The target was a UrcA family protein from Alphaproteobacteria, possibly a single domain of it: MFRTLLASVAAVGFAGSAFAGTVFTAELESPVTKAEKIVAAKVLWNCEDTTCTAEMSRKTATVRTCKKVVKKIGKVSEFASASGALSAEELEVCNEAAK

The starting design was a 66-residue minibinder: SDDDDNFVDPRIKRLYRKYYPPIYRRVYRRYVRKNGDGSSEEAREAIKDEVDDELYKIIEKILKRS

The two are predicted to dock like this:
Amino acid sequence: MFRTLLASVAAVGFAGSAFAGTVFTAELESPVTKAEKIVAAKVLWNCEDTTCTAEMSRKTATVRTCKKVVKKIGKVSEFASASGALSAEELEVCNEAAK
Amino acid sequence: SDDDDNFVDPRIKRLYRKYYPPIYRRVYRRYVRKNGDGSSEEAREAIKDEVDDELYKIIEKILKRS
């Protein structure tokens, strides 16, 4: 019952975080050229290949937060936290904010 | 659903709060000059987005310098 796990990969390694945030994952439509740190939605995103991760004090992925992220990192095929992922319809609305 | 609760990194929080007021004032004045109004919901969201955009560039530069 108490299995609030993100998709399993990078979330396993976040134990080094001293900030106790909720992990958010954004999957990019186009990979970054090189591993990159980007500030968006008031948090630091670590982007590598097609996967960007960050920790936020909020728990729920929302279209509003997603829009702030895609303005900086580009369109995403997924935007999620442990509490849930945006639906396909929500992703379409979010991606309208991307350049 | 307040984005002010996103902060986890105290360095980012401190820098955001330090530079927010002067950047907000500059962006607000620029927005009103261009659009005639700064108090509607649409205006407030647009101003907030521009402020965040400028702030994040500054914070990124500061964090990358170390």

The target site comprised a strand from Glu36 to Ala40, the loop residues Ala41 and Lys42, a stretch from Glu55 to Arg58, and a helical face bearing Arg64, Lys68, Lys71 and Lys72, with Phe19 and Val43 also contributing. All structures and binding effects described here were computed, and none was measured. Each variant was made from the template, the best design up to that point, and compared with it.

Given I12Y, the starting binder was predicted to bind worse. The mutation put a larger, aromatic side chain in the binder's first helix. Neither version could be placed reliably on the target, so no contact explained the decline, and Ile12 stayed.

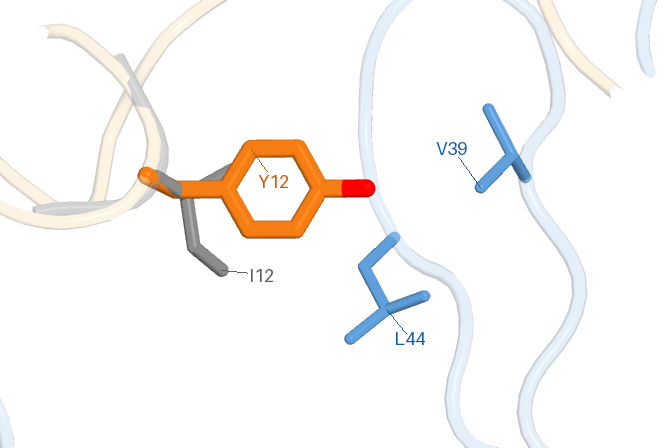
I12Y near target Val39 and Leu44, with the old binder laid onto the new pose, the old side chain gray, the new one orange and target residues blue. Dashes in these pictures mark polar contacts in a single prediction; the description keeps to bonds found in a majority of the models.

Binding was next modelled for Y56D, which helped greatly. With tyrosine at this position in its second helix, the binder had no dependable pose. Asp56 sat against target Val39 and Ala40 and hydrogen bonded to the backbone of Ala41 and Lys42. A short carboxylate is well suited to accepting bonds from a loop's backbone amides, and it probably anchored the helix where a bulky ring could not. This variant became the template.

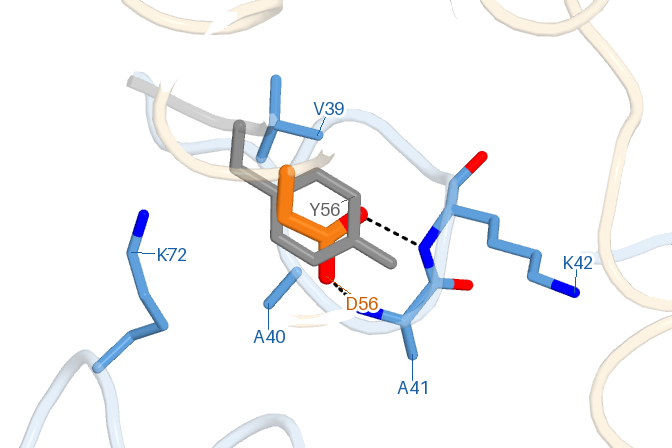
Y56D with target Val39, Ala40, Ala41, Lys42 and Lys72.

In silico, D53V with E60N lowered affinity sharply. Both positions lay in the second helix. Asp53 had formed salt bridges with target Lys68 and Lys71, while Glu60 had rested on Ile38 and Val39, hydrogen bonded to the Val39 backbone and paired with Lys72. Without these acids the pose became uncertain, though the blame could not yet be divided. The template was kept.

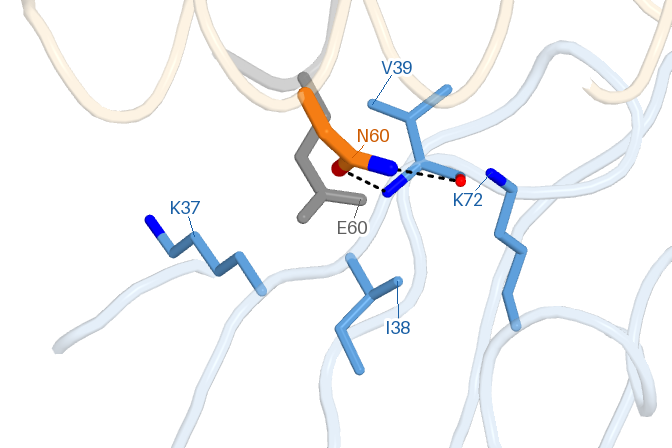
E60N with target Lys37, Ile38, Val39 and Lys72.

The predicted effect of E60N alone was strongly detrimental. Asn60 kept the packing on the target strand and the bond to Val39, but the salt bridge to Lys72 was gone, as was the one between binder Asp53 and target Lys68. Glutamate's charge and reach therefore seemed to supply something a shorter, neutral amide could not, and Glu60 remained.

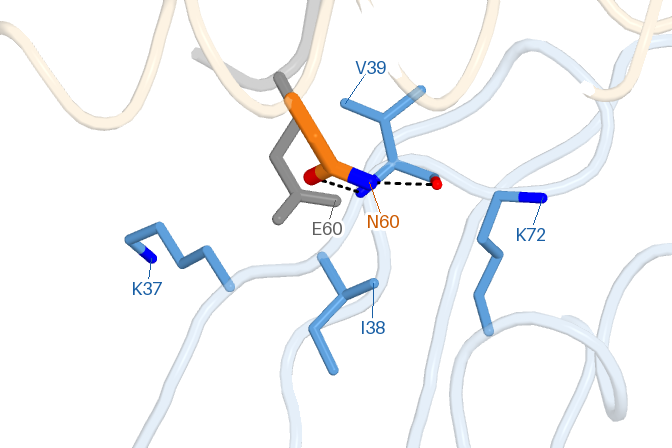
E60N beside target Lys37, Ile38, Val39 and Lys72.

The computed consequence of D4E was essentially preserved binding. Asp4, in the binder's N-terminal loop, had paired with target Lys42, whereas the longer Glu4 only grazed it. That salt bridge evidently counted for little, perhaps because a flexible tail holds such a pair loosely. The mutation was not adopted.

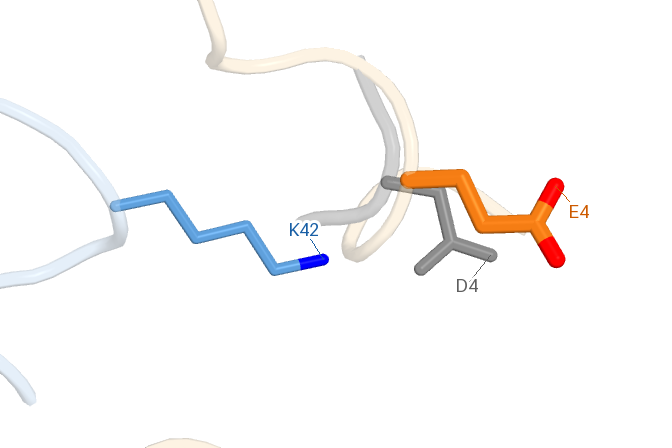
D4E with target Lys42.

With I59V, the modelled association seemed to hold. Neither side chain at this second-helix position made lasting contact with the target, so trimming one carbon plausibly mattered little. A backbone hydrogen bond between binder Asp5 and target Arg58 also vanished at no apparent cost. The template retained Ile59.

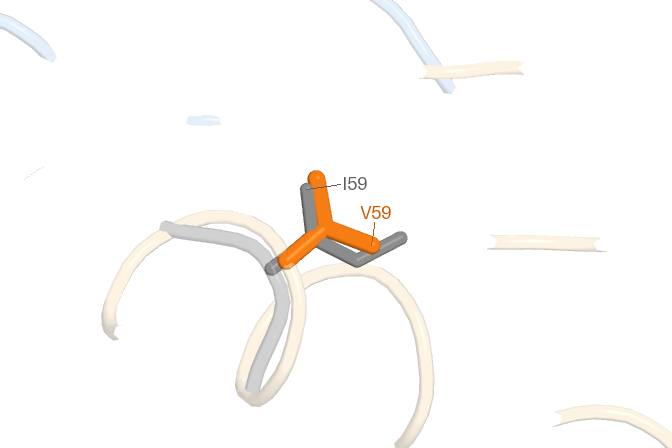
I59V, with no target residue close enough to be drawn.

Given D53V alone, the binder was expected to bind worse. Val53 only brushed target Lys71, and the salt bridges to Lys68 and Lys71 were lost. A hydrophobic side chain offers nothing to a lysine's charged tip, which likely explained the cost. Asp53 stayed.

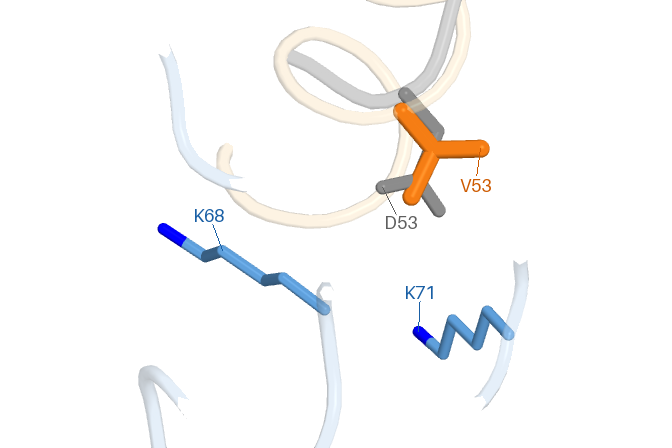
D53V with target Lys68 and Lys71.

Binding was computed for K57D with E60N, which hurt it badly. Binder Lys57, in the second helix, had scarcely met target Lys72, and Asp57 formed a salt bridge with it. Asn60, however, lost its own bridge to Lys72 and its packing on Ile38, and several contacts of the binder's loop disappeared. An acid one helical turn away apparently could not stand in for Glu60, and the pair was discarded.

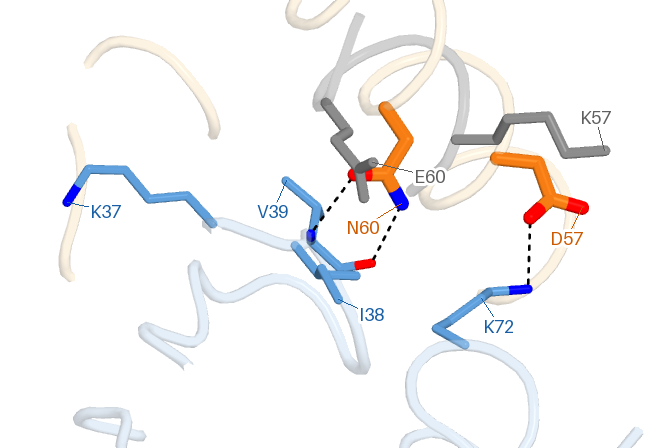
E60N and K57D with target Lys37, Ile38, Val39 and Lys72.

In silico, Y20M with K57D raised affinity. Position 20, in the first helix, had no persistent target contact as either residue. Asp57 again paired with target Lys72, this time with Glu60 in place, and binder Asp49 gained a salt bridge to Lys71. Replacing a positive charge with a negative one beside these lysines was the more obvious explanation, but neither mutation was tested alone. Both entered the template.

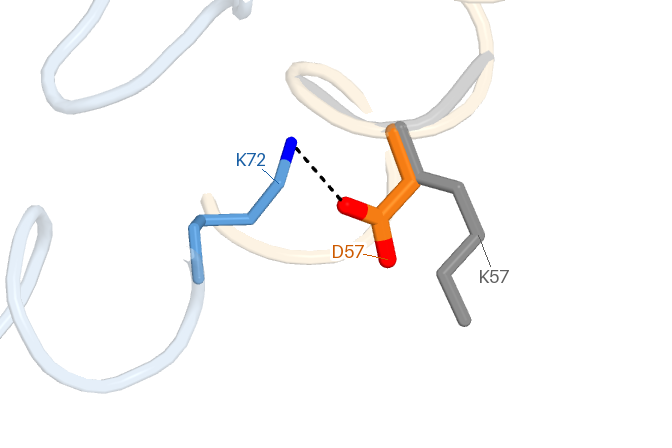
K57D with target Lys72.

On this new template, the predicted effect of D53V was detrimental. Valine again gave up the bridges to target Lys68 and Lys71, and binder Asp49 also lost its bonds to those lysines. New contacts from the binder's loop, including a bridge from Asp3 to Lys68, evidently did not compensate. Asp53 was kept.

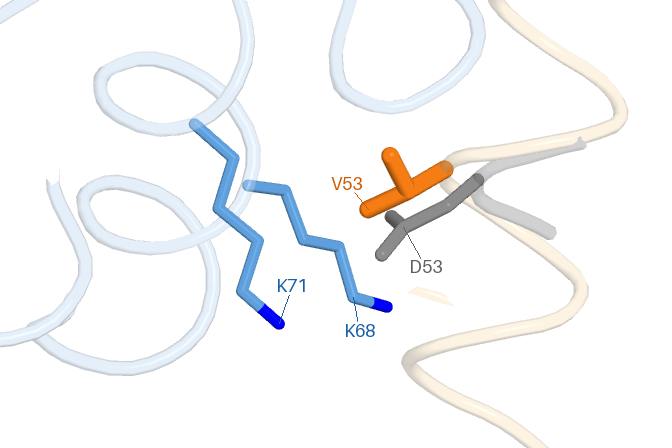
D53V beside target Lys68 and Lys71.

The modelled consequence of D3E with E60N was greatly weakened binding. Binder loop residue 3 merely skimmed the target, at Arg64 before and Arg58 after. Asn60 lost the bridge to Lys72, and binder Phe7 and Val8 lost contact with target Ser57. The earlier result for E60N alone made it the likelier cause, and neither mutation was retained.

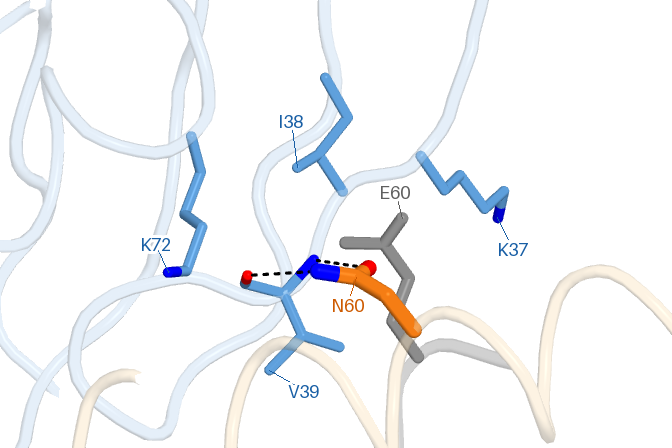
E60N shown with target Lys37, Ile38, Val39 and Lys72.

With E60N alone on this template, the predicted association deteriorated severely. Glu60 had lain close to the like-charged target Glu36, so a neutral residue might have offered relief. But the bridge from position 60 to Lys72 went too, along with hydrogen bonds from the binder's loop to target Ser57 and Arg58. Although binder Asp53 picked up Lys72, Glu60 appeared to hold the arrangement together better, and it stayed.

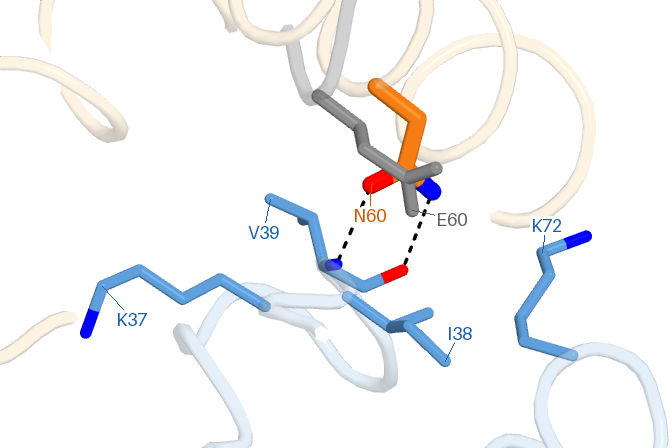
E60N next to target Lys37, Ile38, Val39 and Lys72.

Given D53V and E60N together, the current template was expected to bind worse. Val53 packed on target Lys71 and made a backbone hydrogen bond to Lys72, and Asn60 still held Val39, but both positions lost their salt bridges. The decline was milder than for E60N alone, which the contacts did not clearly explain. The pair was set aside.

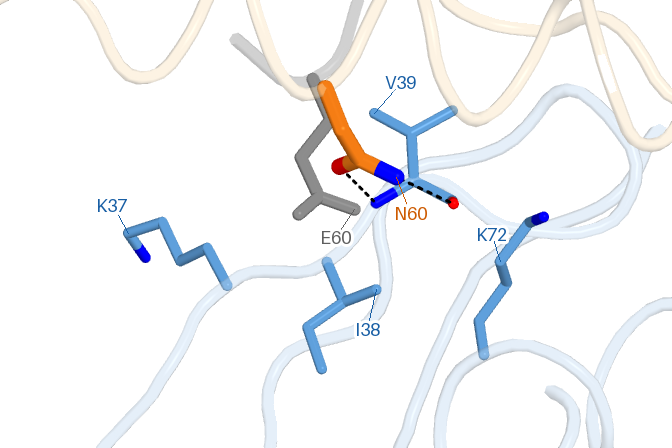
E60N near target Lys37, Ile38, Val39 and Lys72.

Binding was modelled for D53V with I59V, which hurt it. Position 59 again stayed off the target, while Val53 leaned on target Lys71 in place of the salt bridges, and binder Asp49 lost its bonds to Lys68 and Lys71. Since I59V had been neutral earlier, the missing charge at 53 was the probable cause. The template was unchanged.

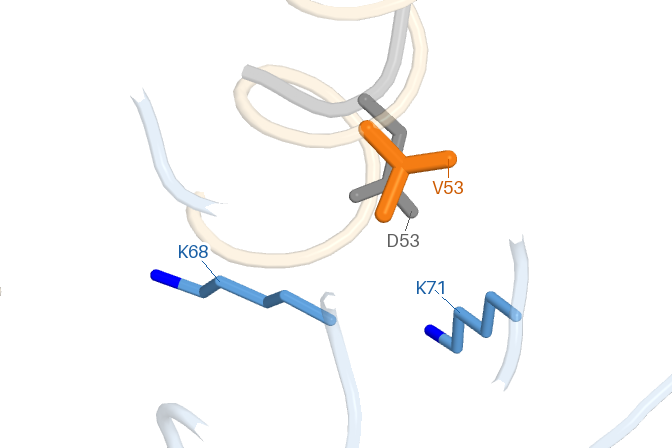
D53V near target Lys68 and Lys71.

In silico, D57S left affinity about the same. The binder's new serine hydrogen bonded to target Lys72 where aspartate had made a salt bridge, so a small polar residue seemed sufficient. Any earlier benefit from K57D may thus have come largely from removing the lysine. The template kept Asp57.

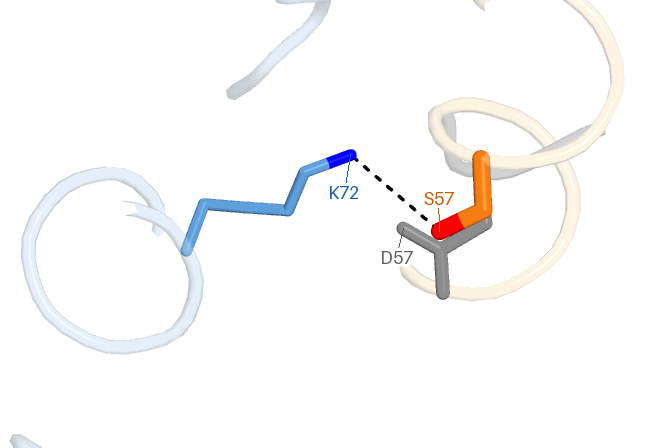
D57S with target Lys72.

The effect on affinity of Y28R was predicted to be negligible. This first-helix position made no sustained target contact as tyrosine or arginine, which probably explained its tolerance. Binder Asn6 lost a hydrogen bond to target Arg58 without evident harm. The mutation was not carried forward.

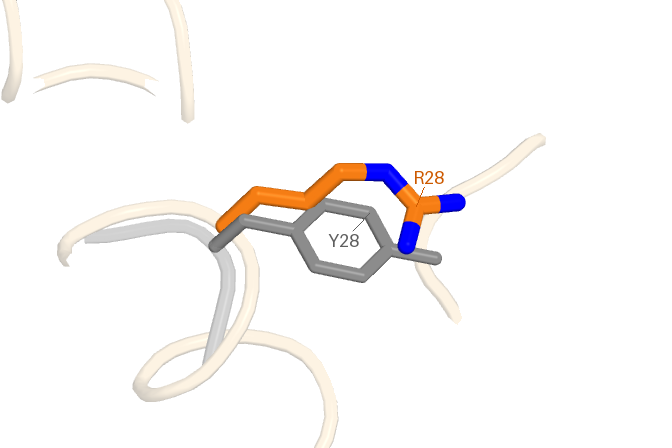
Y28R, with no target residue near enough to be drawn.

The computed consequence of D3E with N6H was weakened binding. Binder Asn6 had hydrogen bonded to target Ala41, Ser57 and Arg58 and packed on Met56. His6 kept only a backbone bond to Ser57, and binder Phe7 lost its bond to that residue. Glu3, whose predecessor had only grazed Arg64, gained one. The bulkier histidine may have fitted poorly, though it was never tested alone. Both mutations were dropped.

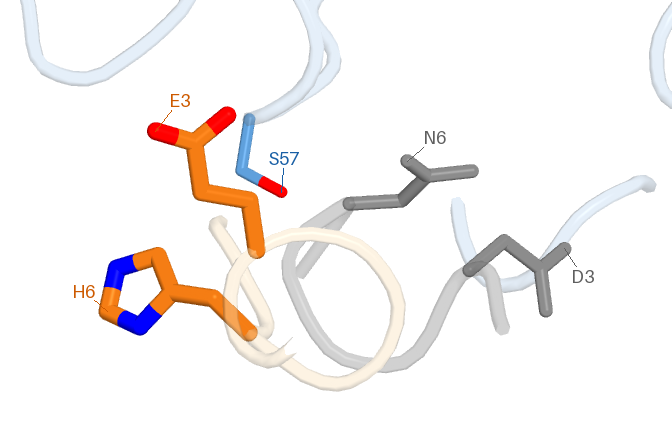
N6H and D3E with target Ser57, the old binder laid onto the new pose.

The best design overall carried Y20M, Y56D and K57D, had a confidently modelled interface, and was predicted to bind far better than the start: SDDDDNFVDPRIKRLYRKYMPPIYRRVYRRYVRKNGDGSSEEAREAIKDEVDDELDDIIEKILKRS

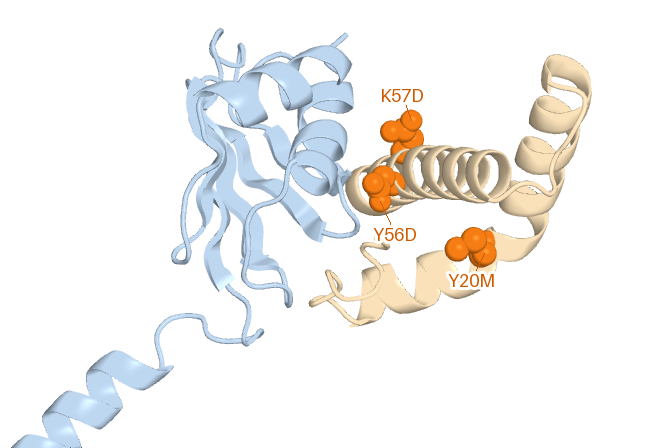
The final complex, with the target pale blue, the binder pale orange and side chains that differ from the start as orange spheres.

For this target, the predictions favored an acidic second helix on the binder. Position 56 did far better with a short aspartate bonding to the target's Ala41 and Lys42 backbone than with tyrosine. Position 60 favored glutamate, which both lay on the target strand and reached Lys72, and position 53 favored aspartate facing Lys68 and Lys71. Position 57 accepted aspartate or serine, and lysine there was probably unhelpful.

Around that core, binder Asp49 and Asp52 met further positive charges, Lys64 paired with target Glu36, and Val8 and Ile12 supplied hydrophobic packing, though these roles were read from the model alone. Binder positions 4, 28 and 59 tolerated the changes tried. The predictions argued against asparagine at 60, valine at 53 and, less firmly, histidine at 6 or tyrosine at 12.